Mutating an antibody against a Flavobacteriales IPExxxVDY family protein

An aspartate sits on one of the target's loops, and in the starting model the antibody's third heavy-chain loop gathers around it with a salt bridge and hydrogen bonds. The target is an IPExxxVDY family protein from a Flavobacteriales bacterium, and the binder is an antibody Fv. All structures here are computed, and each change in binding is a model's prediction about the interface, with nothing measured.

Target sequence: MAKKKILTLDTGFDFILIGISSPLKDYRLCWAINKQCDLKLEREDDLEIWPSGQVASISFSFYTFEDLEDHATFHVIANKSREGWLVAEAREADYFLMIKGHMPRKSLTALISNLKAIPNVLTAYEIDPNKLKSAHNLLI

Starting binder: VH: EVQLQQSGPELVKPGASVKMSCKASGYIFPFSDMHWVKQKPGQGLEWIGYILHLDGDTKYNEKFKGKATLTSDKSSSTAYMELSSLTSEDSAVYYCAREFNSVYWGQGTLVTVSA VL: DIVMTQSPATLSVTPGDRVSLSCRASQSVGSYLHWYRQKSHESPRLLIKYATSLASGIPSRFSGSGSGSDFTLSINSVEPEDVGVYYCQNNYDAPYTFGSGTKLEIK

Predicted structure:
């Protein structure tokens, strides 16, 4: 057999997504996460999306920390703005914590528990990004 | 890259105890685990247990309960393993391995138990 | 305990060959499966994490496939430096057991 090629395109979303429900302002939430979880989230330029056929973008607060030693990237992203939602089907999340990387099951459980322990974080929970219609807005 | 430096080789008598160290350099995410793994000469890998960087919680393979004790010093980013009541079956290389996004291994500590 | 069964025990190949190494878990581990290579007198090195994800710095000739209980590590074109013992490891639940290994040799 000269050529045996099975083309398998797995374009699923390959990151960890955690929804956070909190009334905290973005800078207060990120400070609290940095303290609780020993991260160094810093604000960057807003994440912009262009709703279908529109010229004007909608902007969302965007924070980043890169763990250069283990090659993992953490983002905190606002889900709400004056003009709309980043991921409308996830309305209970005021923010996302997105992690580009992997972690053991028990580590993720511990992380979520520590997020819930932050004062004025109402809840935190893992979201399967493959079940979200607007998840492409998180491809960054 | 996460770098792990383990303590040097140990030559010990049966019945004694030995305590070895594994020092991590650089940033360590709090929800990372330090695993310990045994490898007898010419043999495979055997998982001993882990210790969580955040709070020092441990989990052991039942085979090593009473044999191995895992501790850590968060301020120095150093994990320790103590092996007790040594026998010739404990002669092996012992690795530490740190797991979060990836898995990084120390260079191993050779323990030789000889009368 | 989750038992990890690797086959074959030894594989002798010629440089340039395409090879596949098998790892079977005694119960489903989902995608929580790591692959390592250990060269003689060296520490293990992570090759594939979570069944299919190539670890940083690992050549693209290595790939992983499978989920659940049956997993394969593939080397597209074996090179002389690939000599060593290959281990799979359950990462689903403790104890995080290893397979017995597959020794890869060059003829």

Numbering runs sequentially along each chain. Binder residues are marked HC (heavy chain) or LC (light chain), and unmarked residues belong to the target. The aspartate is D70, and the site extends across F74 and M103 to a helix bearing R105, K106 and A110. Each design is built on and compared with the reference, the best binder so far, which at first is the starting one.

The first design is HC Y104R, replacing a CDR-H3 tyrosine that hydrogen-bonds to D70. With this mutation, the binder is predicted to bind the target less readily. The arginine finds no steady contact, and HC N101 loses a backbone hydrogen bond to D70. An opposite charge near an aspartate looks attractive, but it probably cannot repay the lost bonds unless it makes a pair.

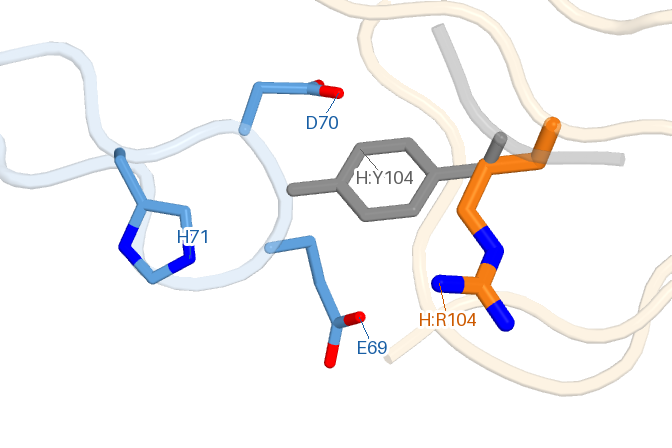
HC Y104R near E69, D70 and H71, with the old side chain gray, the new one orange and target residues blue. In every panel, a dashed line is a polar contact in that particular model; some don't hold up in repeat predictions, and the text doesn't count them.

HC I28L changes a CDR-H1 residue that has no lasting contact with the target. What this variant does to predicted binding is reduce it. Leucine makes no steady contact either, while bonds from HC V2 to E69 and HC N101 to D70 disappear. Different branching may shift the loop, but the contacts offer no direct explanation.

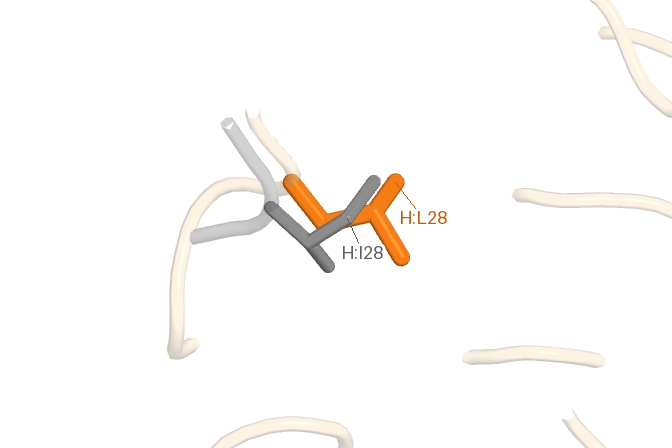
HC I28L, with no target residue close enough to be drawn.

HC S102K alters a CDR-H3 serine whose backbone hydrogen-bonds to D70. The mutation likely makes the antibody a looser binder than the reference. Lysine keeps that bond, lies against D70 and H71, and hydrogen-bonds to H71, yet forms no salt bridge. Meanwhile HC Y27 loses its bond to the D38 backbone and HC F100 leaves A72, so fitting the long side chain may cost more than it gains.

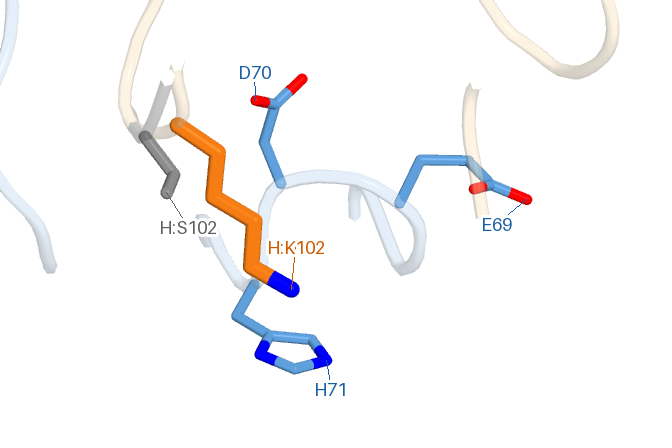
HC S102K beside E69, D70 and H71.

LC N91L replaces a CDR-L3 asparagine that only grazes P104. Introducing it lowers the predicted affinity. Leucine gains no steady contact, and K106 trades its salt bridge with HC D33 for one with HC D57. The effect may therefore be indirect, through a rearrangement of neighbouring loops.

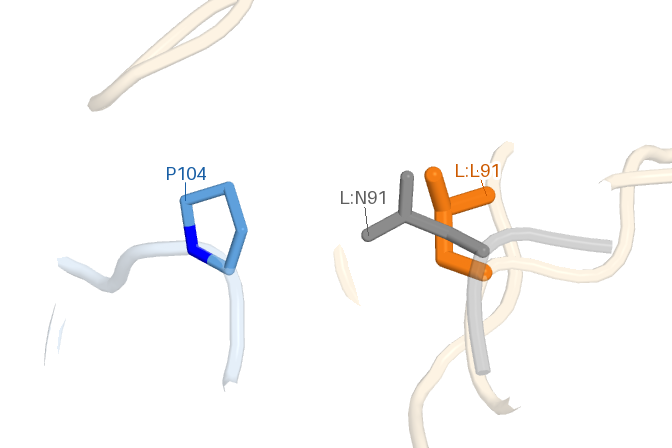
LC N91L near P104.

The next mutation is HC F100M, at a CDR-H3 ring resting against D70, A72, F74 and M103. The modelled hold on the target is neither tighter nor looser, and the reference stays. Methionine retains only the M103 contact, which suggests that a flexible hydrophobic side chain does enough here.

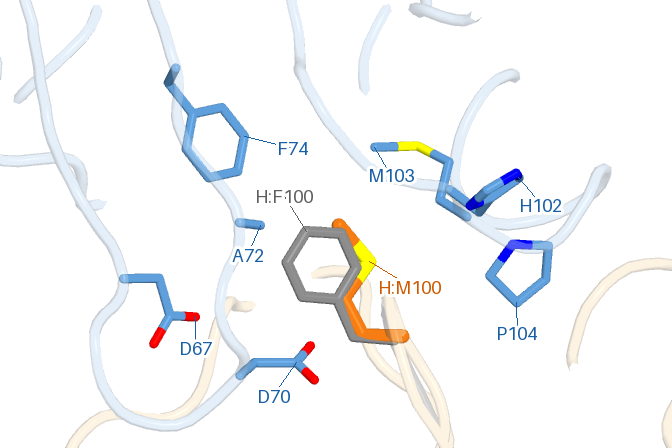
HC F100M among D70, A72, F74 and M103.

LC Y50R replaces a CDR-L2 tyrosine that lies against H102 and M103 and hydrogen-bonds to the M103 backbone. The binder is now predicted to bind far less readily. Arginine touches and hydrogen-bonds to H102 but abandons M103, and bonds from HC N101 and HC Y104 to D70 also go. A charged, flexible side chain is probably a poor substitute for a flat ring on this partly nonpolar surface.

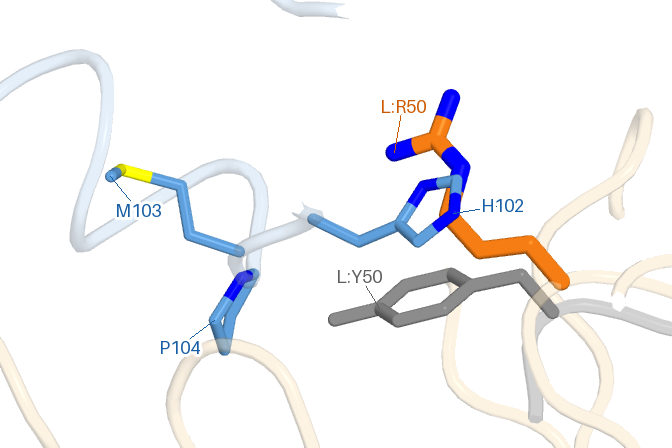
LC Y50R beside H102, M103 and P104.

HC F31Y adds a hydroxyl to a CDR-H1 ring nestled among C37, S107, A110, L111 and N114. What this does to computed binding is reduce it sharply. Tyrosine hydrogen-bonds to N114 and keeps the backbone bond to S107, but its ring no longer sits snugly against either, and HC N101 loses bonds to D70. This largely hydrophobic pocket seems to have little room for an extra polar atom.

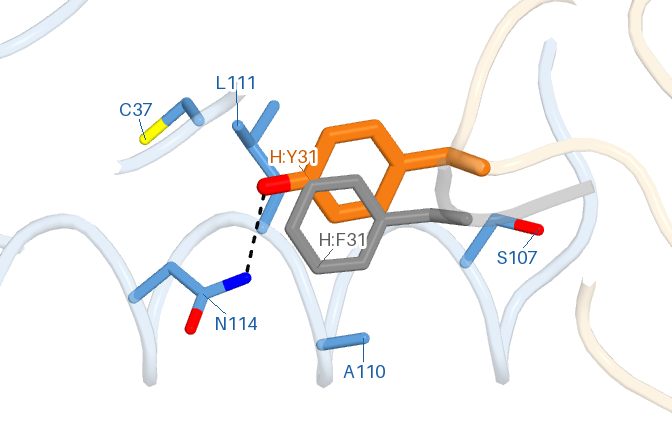
HC F31Y among C37, S107, A110, L111 and N114.

HC F29N exchanges another CDR-H1 ring, which leans on L39 and F74, for a small polar side chain. This likely makes a tighter binder, and it becomes the reference. Asparagine only brushes those residues, while HC F100 leaves D70 and A72 and gains S107. The old ring may have crowded the interface, though the contacts alone do not explain the gain.

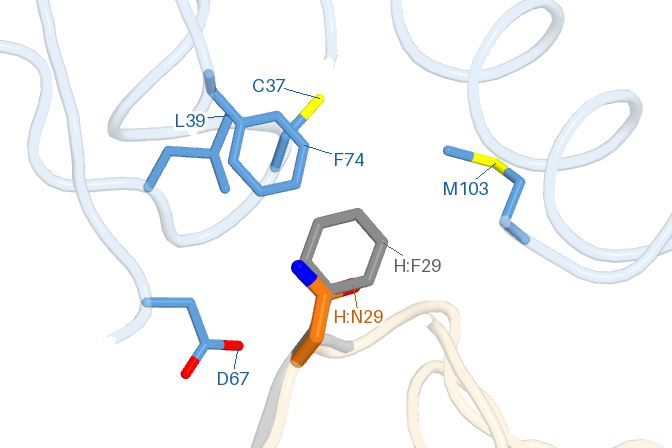
HC F29N near L39, D67 and F74.

On this background, HC Y50R replaces a CDR-H2 tyrosine lying along K106. Introducing it lowers the expected affinity. Arginine still touches K106 but brings a positive charge close to it, and the salt bridge from HC D33 to K106 is lost. Repulsion between like charges is the probable cause.

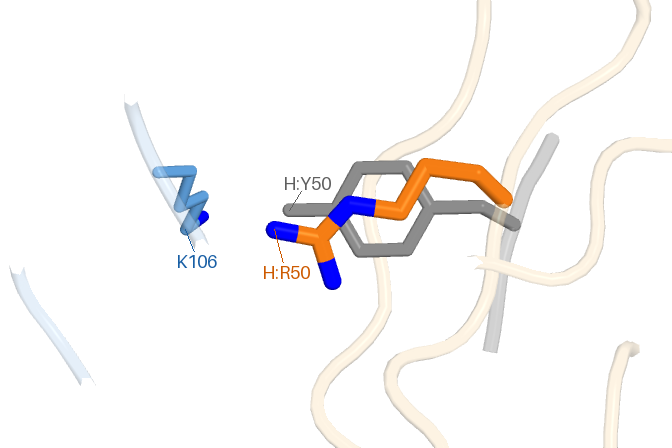
HC Y50R beside K106.

LC S56N lengthens a CDR-L2 residue that just reaches H71. The predicted hold on the target is about the same, so the mutation is not kept. Asparagine rests against H71 and hydrogen-bonds to it. Such a bond at the rim may do little more than replace one with water.

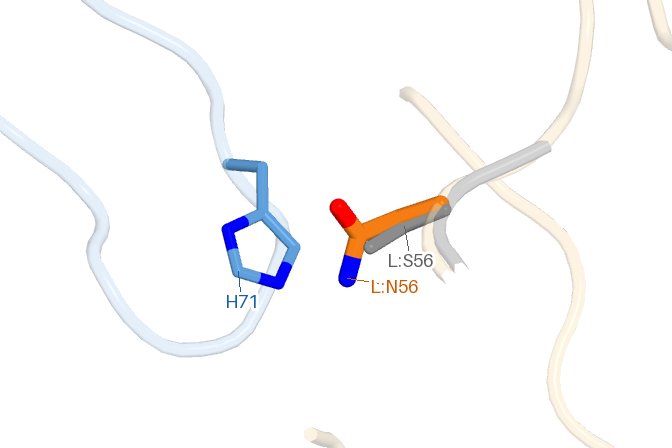
LC S56N beside H71.

HC L52D puts an acid at a CDR-H2 position where leucine has no steady target contact. The binder is predicted to bind much as before, and the reference is unchanged. Aspartate forms a salt bridge with K106, while HC D33 loses its close packing with that lysine and LC Y50 its packing with M103. Those losses, and the cost of stripping water from a charge, may cancel the benefit.

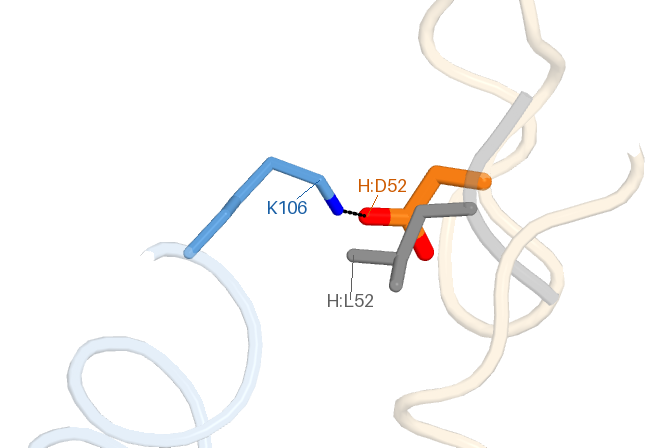
HC L52D near K106.

HC L52F puts an aromatic ring in place of the same unengaged leucine. What this variant does to modelled binding is improve it, and it becomes the reference, with HC F29N retained. Phenylalanine reaches A110 with no contact lost elsewhere. It probably covers a nonpolar patch of helix that neither leucine nor aspartate engages.

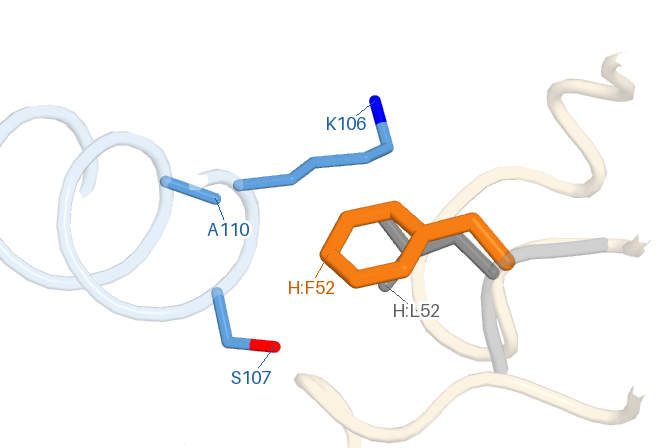
HC L52F near K106, S107 and A110.

LC Y92I replaces a CDR-L3 tyrosine that lies against R105 and hydrogen-bonds to it through the backbone. This likely makes the binder neither tighter nor looser, and it is not carried forward. Isoleucine hardly meets R105, the LC D93 salt bridge to R105 disappears, and HC F52 gains S107. Either the R105 contacts contribute little or the new packing offsets their loss.

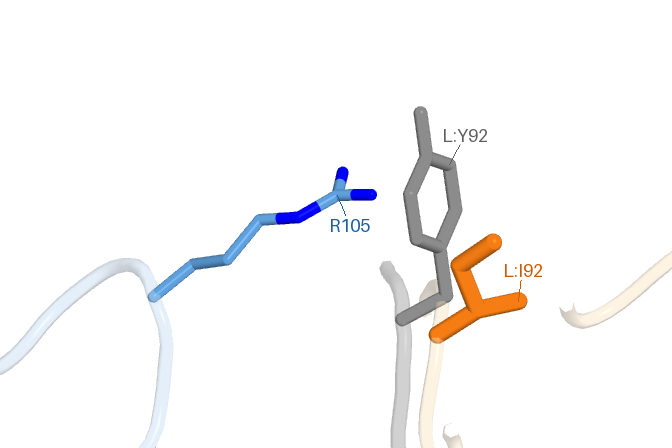
LC Y92I beside R105.

LC Y50F removes the hydroxyl from the tyrosine that contacts H102 and M103 and bonds to the M103 backbone. Introducing it keeps the predicted affinity about level, so tyrosine stays. Phenylalanine loses the hydrogen bond but still covers both residues. Read alongside LC Y50R, this suggests that the ring matters more than its hydroxyl.

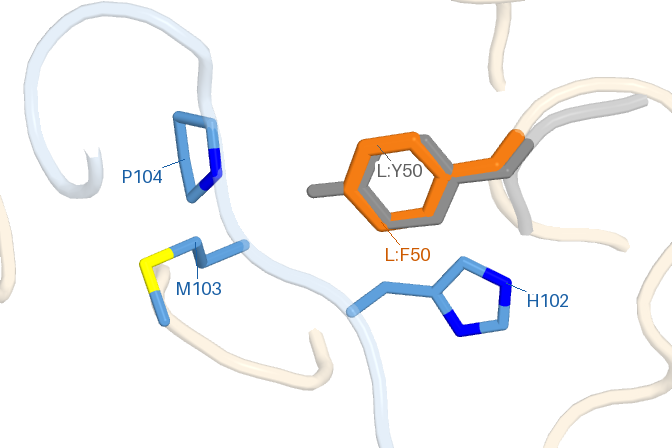
LC Y50F beside H102, M103 and P104.

The best design overall carries HC F29N and HC L52F. It is predicted to bind far better than the starting antibody, and its interface is modelled with confidence.

Final binder: VH: EVQLQQSGPELVKPGASVKMSCKASGYINPFSDMHWVKQKPGQGLEWIGYIFHLDGDTKYNEKFKGKATLTSDKSSSTAYMELSSLTSEDSAVYYCAREFNSVYWGQGTLVTVSA VL: DIVMTQSPATLSVTPGDRVSLSCRASQSVGSYLHWYRQKSHESPRLLIKYATSLASGIPSRFSGSGSGSDFTLSINSVEPEDVGVYYCQNNYDAPYTFGSGTKLEIK

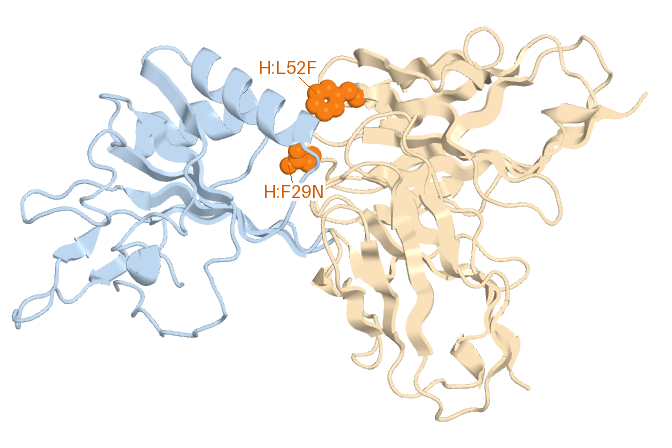
The final complex, with the target pale blue, the binder pale orange and the side chains changed by HC F29N and HC L52F as orange spheres.

For this target, the predictions favor well-placed rings on the nonpolar patches: phenylalanine at HC 31 in the pocket by C37 and L111, phenylalanine at HC 52 over A110, and tyrosine or phenylalanine at LC 50 against H102 and M103. HC 100 accepts phenylalanine or methionine against M103, whereas HC 29 does better with asparagine than with a bulky ring. Around D70, the favored design retains the HC R98 salt bridge, the HC N101 and HC S102 hydrogen bonds, and the HC Y104 ring, although HC R98 and HC N101 are never varied themselves.

The predictions disfavor a hydroxyl on the HC 31 ring, arginine in place of HC Y50 or LC Y50, and the positive residues tried at HC 102 and HC 104, despite the nearby aspartate. They also favor leaving HC I28 and LC N91 alone, even though these make little direct contact. Extra polar bonds to H71 or K106 bring no predicted gain, so the models give more reason to refine the fit against nonpolar surface while preserving the bonds around D70.